# Substitutions in a minibinder against a Streptomyces ABM domain-containing protein

The starting design is a helical, 64-residue minibinder that lays its third helix across helices and strands of the target, an ABM domain-containing protein from Streptomyces. Every structure and binding effect described here is computed rather than measured.

Target: MTSGFALVARFELRDEAGADAFDALVEQMLADVKVHEPGALAYIVHTVPDEPLTRIFYELYEDQAAFDRHQEQPHAQYFLTESEQHTCSLHVTFLRPDAGKTRW

Starting design: NEEEEEEELEEMLEYYMENPDDANAFAEFRRRVRRLPRSEKVRELYRRGIRFYIRVELREFLAQ

Predicted starting complex, target first:
Amino acid sequence: MTSGFALVARFELRDEAGADAFDALVEQMLADVKVHEPGALAYIVHTVPDEPLTRIFYELYEDQAAFDRHQEQPHAQYFLTESEQHTCSLHVTFLRPDAGKTRW
Amino acid sequence: NEEEEEEELEEMLEYYMENPDDANAFAEFRRRVRRLPRSEKVRELYRRGIRFYIRVELREFLAQ
């Protein structure tokens, strides 16, 4: 559990129609992550109770190289470029995995 | 005109890349992107900007 490379990305979205469009882009991107990125160990998009315009991404990669490869994927670049029009703000926090349990 | 607006956007990106610790620079760049037609040039400039932002955040993390 002391290995791996993780981050949280917090998106604030413009309105509910934009959130629906954003979610559709997420669905497309996740399909490609599942097929093409075995080094992405977890990629989980969260809604937040009582905050309908917030999405929080938790991402865990086997190492920094896997994260770097994700950044270069056409599906990842497409998602970031096209979701921009629906996004008010994006905040990224990198994390050092310390301890945990997963069952996915 | 559209070419002039794209040149201004590129200048805003260059300023941010030279001043990554200016908290408002990226926010202002993003706001300008939102107001412009989504041409191929604007999309390309945004891609460069967001990748740079992530790189800066990573660099700061690794320095700790």

Binder Ile54, Leu58 and Phe61 cover an aromatic patch formed by target Phe5, Phe67 and Phe94. At the other end of the interface, binder Arg38 and Arg43 face an acidic site formed by target Glu82 and Glu84.

## Trial 1: D21Y/L58K

Binder Asp21 lies in a loop without steady target contact, while Leu58 touches target Phe5 and Phe94. The D21Y/L58K variant is predicted to bind better than the start and becomes the running best. Lys58 keeps both rings, adds target Phe67 and forms a salt bridge with target Asp68. Tyr21 stays unengaged, so lysine's nonpolar stem and charged tip are the likelier cause, though neither substitution is isolated.

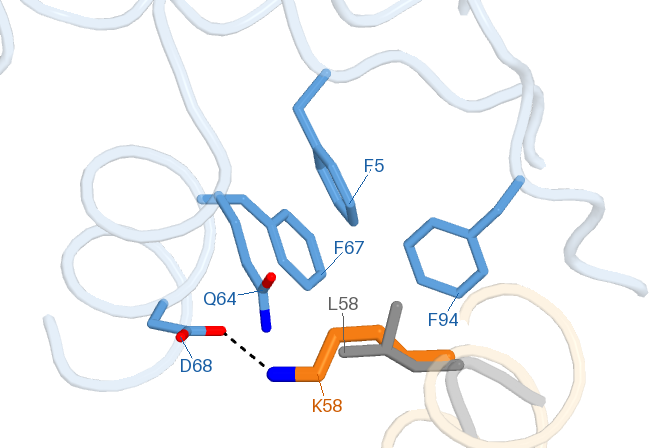
L58K beside target Phe5, Phe67, Asp68 and Phe94, with the old side chain gray, the new one orange and target residues blue. These views use one predicted model apiece and draw its polar contacts as dashes; a bond that most other predictions lack is treated as absent in the text.

## Trial 2: R43K/Y53K/I54V/F61M

Along helix 3, Arg43 pairs with target Glu82, Tyr53 hydrogen-bonds to the target Val92 backbone, and Ile54 and Phe61 cover the aromatic patch. The predicted effect is much weaker binding. The variant cannot be placed reliably, perhaps because it gives up too much nonpolar surface.

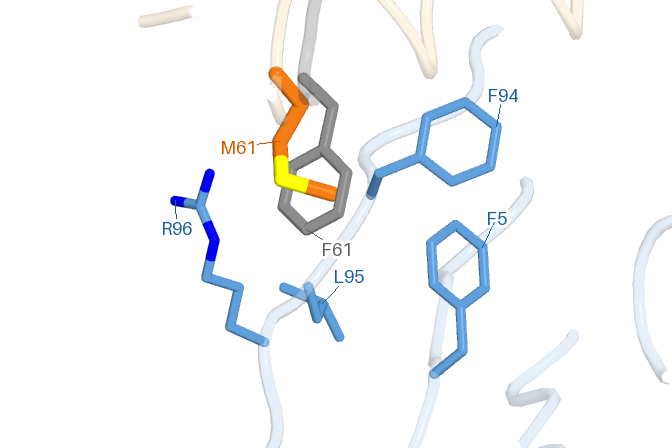
F61M with target Phe5, Phe94, Leu95 and Arg96.

## Trial 3: R30Y/E57R

Arg30, in binder helix 2, touches target Ser89, and Glu57 rests on target Phe94. With R30Y/E57R, the modelled hold on the target is about unchanged, and the pair is not kept. Tyr30 adds target Cys88 and Arg57 hydrogen-bonds to the target Val92 backbone, without evident net benefit.

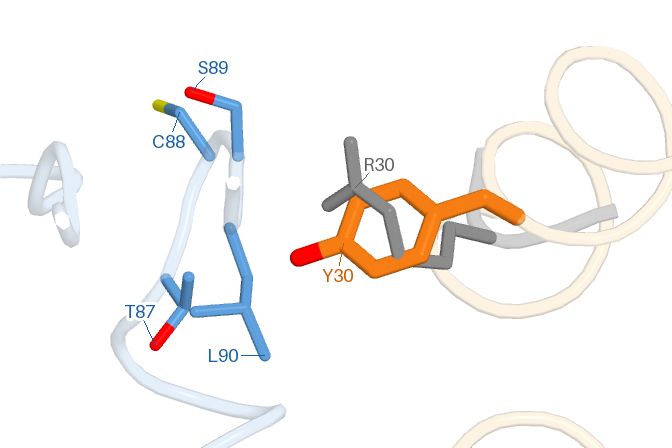
R30Y with target Cys88 and Ser89.

## Trial 4: Y16F/R30K/E57K/K58R

Binder Tyr16 has no steady partner, while Arg30, Glu57 and Lys58 meet target Ser89, Phe94 and the aromatic patch, respectively. Compared with the running best, these substitutions produce far looser predicted binding. Arg58 keeps the bridge to target Asp68 but loses Phe67, and neighboring binder residues shed contacts, suggesting a poorly seated helix.

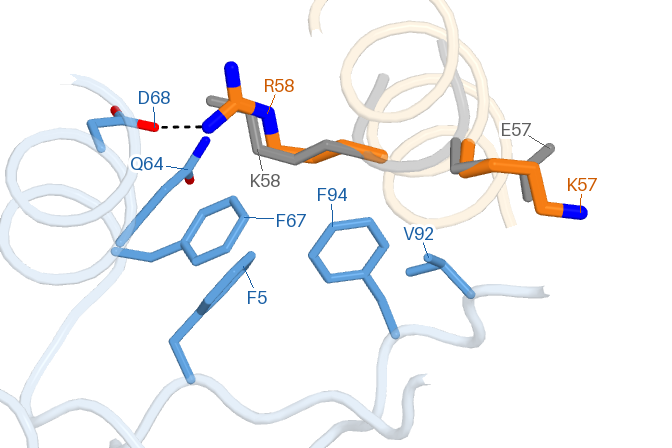
E57K/K58R with target Phe67, Asp68 and Phe94.

## Trial 5: V33H/R34W/R38Q/R47L

Binder Val33, Arg34 and Arg47 touch target Glu84, Arg14 and Gln77, respectively, and loop residue Arg38 bridges target Glu82 and Glu84. Under these substitutions, computed binding is far worse. His33 and Trp34 hydrogen-bond to target Glu84, but Gln38 disengages. The lost salt bridges may outweigh the new bonds.

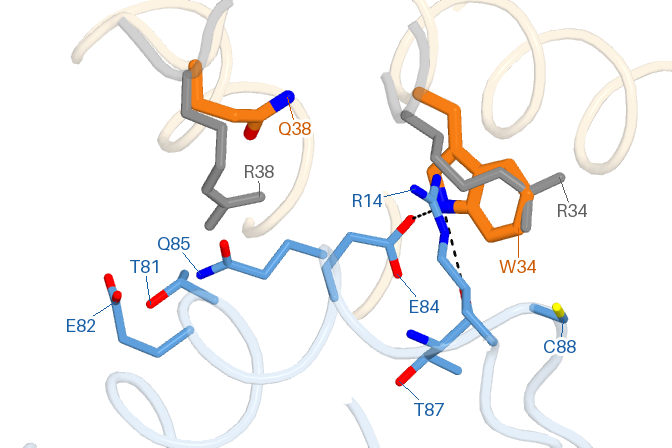
R34W/R38Q with target Arg14, Glu82 and Glu84.

## Trial 6: R34S/R38P/E57Y/K58R

Binder Arg34 lies by target Arg14, Arg38 at the acidic site, and Glu57 and Lys58 on the aromatic patch. The expected outcome is a large loss of binding. No dependable arrangement emerges, possibly because both ends of the interface are disturbed.

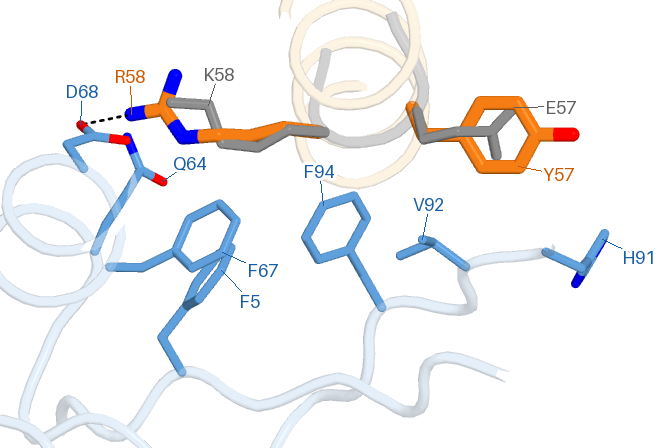
E57Y/K58R with target Asp68, Val92 and Phe94.

## Trial 7: R30L

Only binder Arg30, which touches target Ser89, changes. In the model, R30L looks like a worse binder than the running best. Leu30 finds no lasting partner, and binder Ile50 leaves target Leu90. The position may need a longer side chain with a polar end.

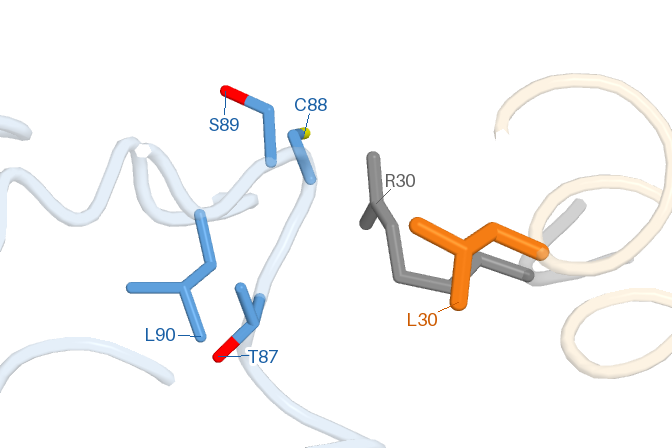
R30L with target Ser89 and Leu90.

## Trial 8: R47F

Binder Arg47, in helix 3, lies against target Gln77. The predicted effect of R47F is that binding gets weaker. Phe47 keeps that contact, but binder Ile50 loses target Leu80. A nonpolar ring is probably a poorer partner for the glutamine amide.

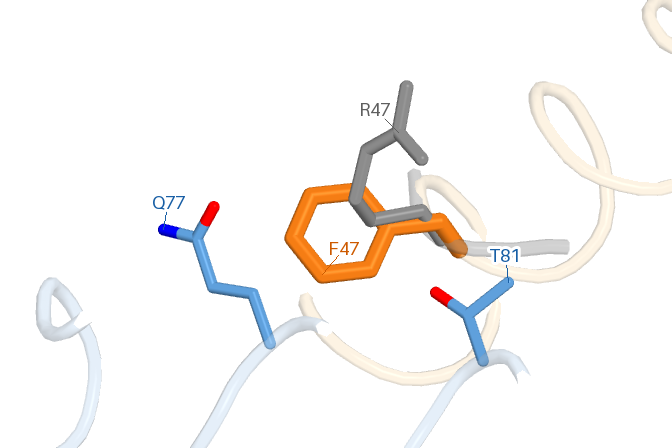
R47F with target Gln77 and Thr81.

## Trial 9: Y46L

Binder Tyr46, in helix 3, rests on target Thr81 and Glu84. With Y46L, the binder's computed hold loosens. Leu46 touches both, but target Glu84 trades its salt bridge with binder Arg38 for one with Arg30. The larger ring may help organize this site.

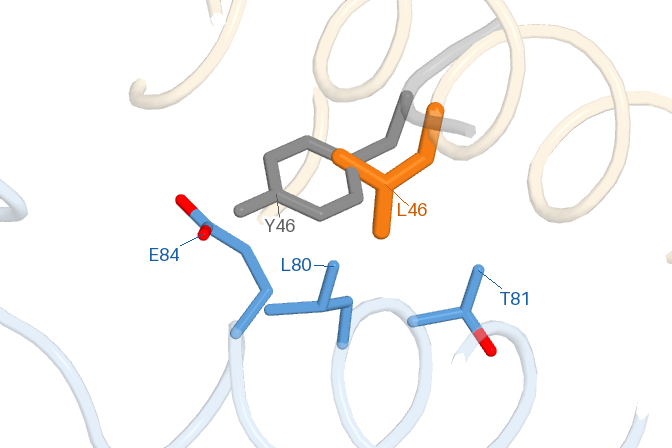
Y46L with target Leu80, Thr81 and Glu84.

## Trial 10: R51K/I54R

Binder Arg51 bonds to target Gln71 and Glu72, and Ile54 sits against target Phe67 and Gln71. Relative to the running best, R51K/I54R produces much looser predicted binding. The binder's position becomes uncertain. A bulky charge beside target Phe67 is a plausible cause, although the substitutions are not separated.

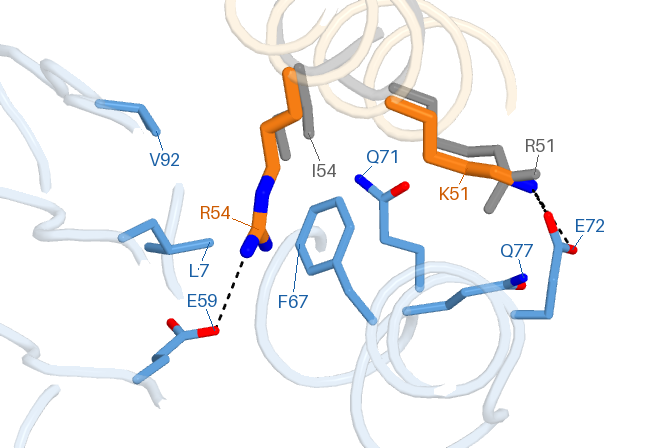
R51K/I54R with target Phe67, Gln71 and Glu72.

## Trial 11: R51K/Y53P/K58I/F61Q

Binder Arg51 and Lys58 pair with target Glu72 and Asp68, while Tyr53 and Phe61 lie along the target strand bearing Val92 and Phe94. Under these substitutions, modelled binding is far worse. No trustworthy complex results. Proline probably distorts helix 3, which also loses a charge and two rings.

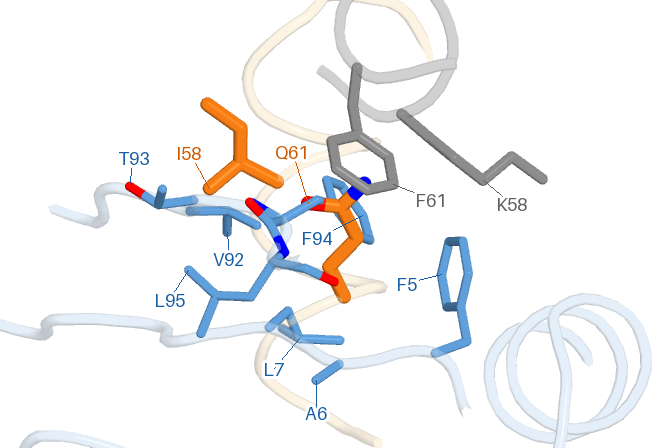
K58I/F61Q, laid onto the earlier design's pose, with target Phe5, Phe94 and Leu95.

## Trial 12: R43K/E57Q/K58M/F61I

Binder Arg43 pairs with target Glu82, and Glu57, Lys58 and Phe61 surround target Phe94. The computed outcome is a large loss of binding. The new contacts cannot be assigned, but removing the Lys58 charge and the Phe61 ring may be responsible.

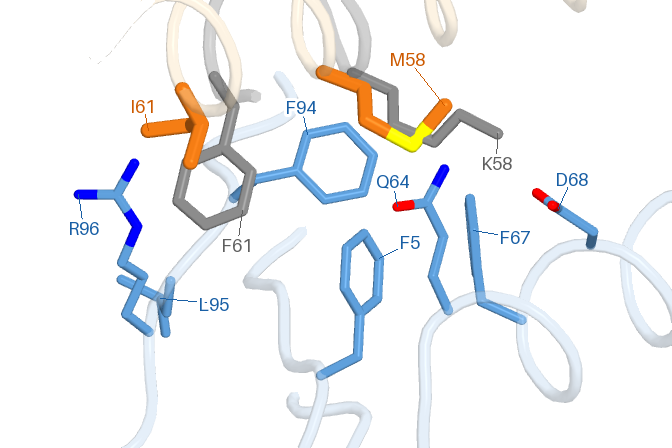
K58M/F61I with target Phe5, Asp68 and Phe94.

## Trial 13: R30Q/R34D/Y53I/F61I

Binder Arg30 and Arg34 touch target Ser89 and Arg14, and Tyr53 and Phe61 cover target Val92 and Phe94. This variant looks, by prediction, like a far worse binder than the running best. Its placement is unresolved; branched isoleucines may be poor replacements for flat rings on the strand.

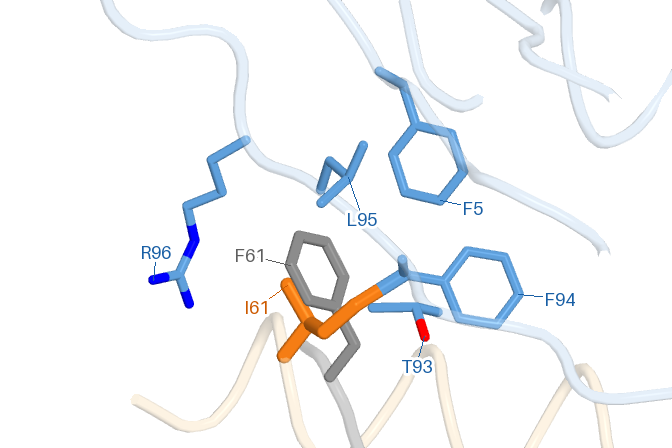
F61I with target Phe5, Phe94 and Arg96.

## Trial 14: R51L

Binder Arg51 hydrogen-bonds to the target Gln71 backbone, pairs with target Glu72 and touches target Gln77. The expected effect of R51L is stronger binding, and it joins the running best. Leu51 keeps only the Gln77 contact, while binder Arg47 gains a hydrogen bond to that glutamine. The lost polar bonds may have been worth little in competition with water.

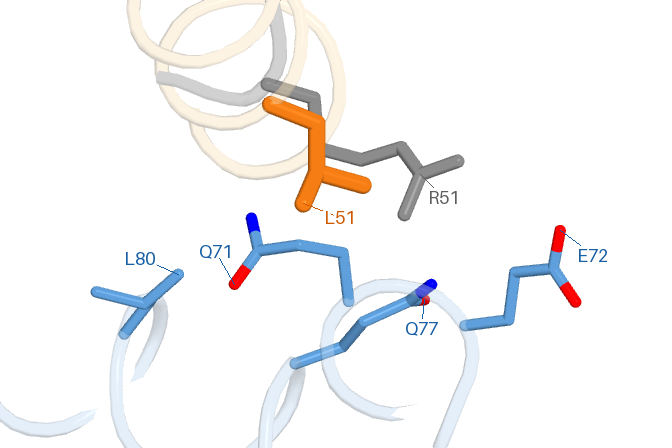
R51L with target Gln71, Glu72 and Gln77.

## Trial 15: Y46L

Binder Tyr46 still touches target Thr81 and Glu84 in the Leu51 background. With Y46L, the predicted hold loosens again. Leu46 retains both partners, but target Glu84 leaves binder Val33 and pairs with binder Arg30 and Arg34. The repeated rearrangement supports a positioning role for tyrosine.

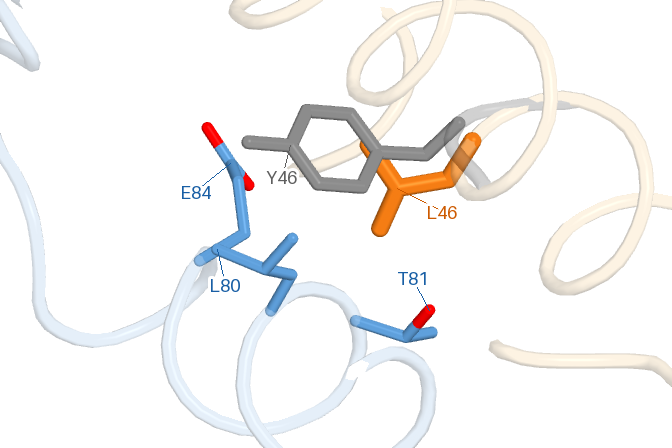
Y46L beside target Leu80, Thr81 and Glu84.

## Trial 16: K58Y

Binder Lys58 crosses the aromatic patch to reach target Asp68. Against the running best, K58Y produces far looser modelled binding. Tyr58 touches all three rings and hydrogen-bonds to target Gln64, but the salt bridge disappears and binder Ile54 leaves target Phe67 and Gln71. Lost charge and added bulk probably both matter.

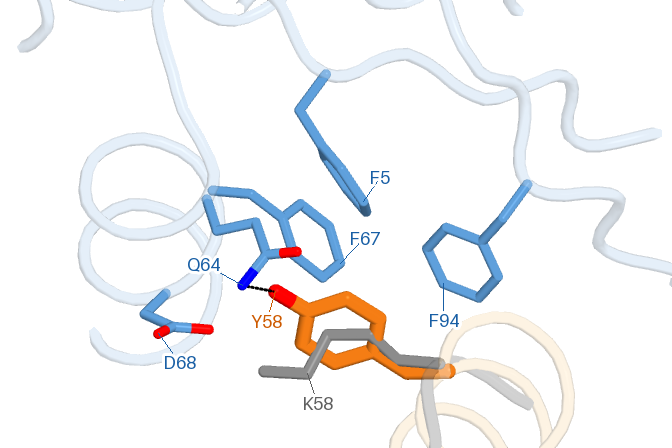
K58Y with target Gln64, Phe67 and Asp68.

## Trial 17: R43A

Binder Arg43 touches target Thr81 and pairs with target Glu82. Under R43A, predicted binding is worse. Ala43 only grazes the threonine and cannot form a salt bridge, suggesting that this position needs reach and positive charge.

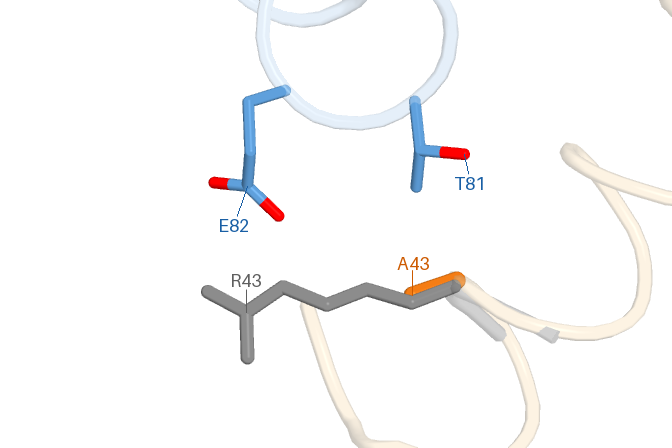
R43A with target Thr81 and Glu82.

## Trial 18: R43K/F52L/Y53W/E57Q

Binder Arg43, Tyr53 and Glu57 meet target Glu82, Val92 and Phe94, respectively, while Phe52 has no steady partner. The computed outcome is a gain in binding, and all four substitutions are kept. Lys43 and Gln57 preserve the earlier contacts, and Leu52 stays unengaged. Trp53 gives up a backbone hydrogen bond but spans target Leu90 and Val92. Its broader ring may help, although no substitution can be credited alone.

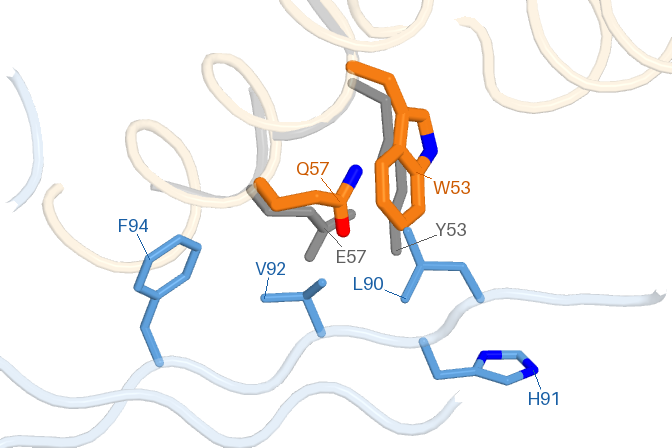
Y53W/E57Q with target Leu90, Val92 and Phe94.

## D21Y/R43K/R51L/F52L/Y53W/E57Q/L58K

The overall best design combines trials 1, 14 and 18. It is predicted to bind far better than the start, with a confidently modelled interface.

Final design: NEEEEEEELEEMLEYYMENPYDANAFAEFRRRVRRLPRSEKVKELYRRGILLWIRVQKREFLAQ

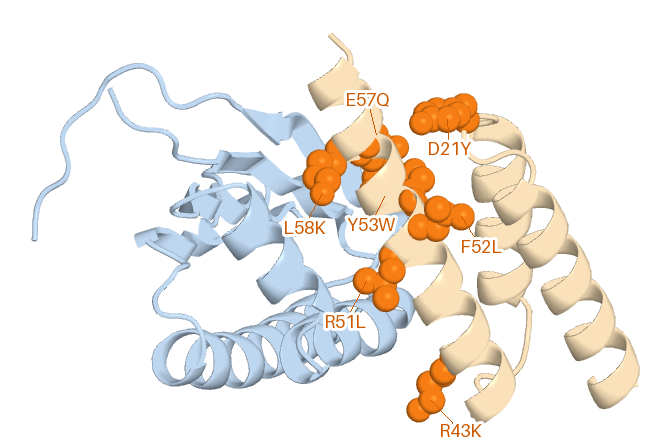
The final complex, with the target pale blue, the binder pale orange and side chains that differ from the start as orange spheres.

At the target's aromatic patch, the predictions favor lysine at binder position 58, where it lies across the rings and reaches target Asp68. They also favor nonpolar Ile54 and aromatic side chains at binder positions 53 and 61, although that evidence comes from combined substitutions. Near target Gln77, they favor binder Leu51 alongside a hydrogen-bonding Arg47.

At target Glu82 and Glu84, the predictions favor long, positive side chains at binder positions 38 and 43, supported by Tyr46 and a long, polar residue at 30. They disfavor leucine at 30 or 46, alanine at 43, phenylalanine at 47 and tyrosine at 58, as well as combinations that place a charge at 54 or strip the rings from 53 and 61.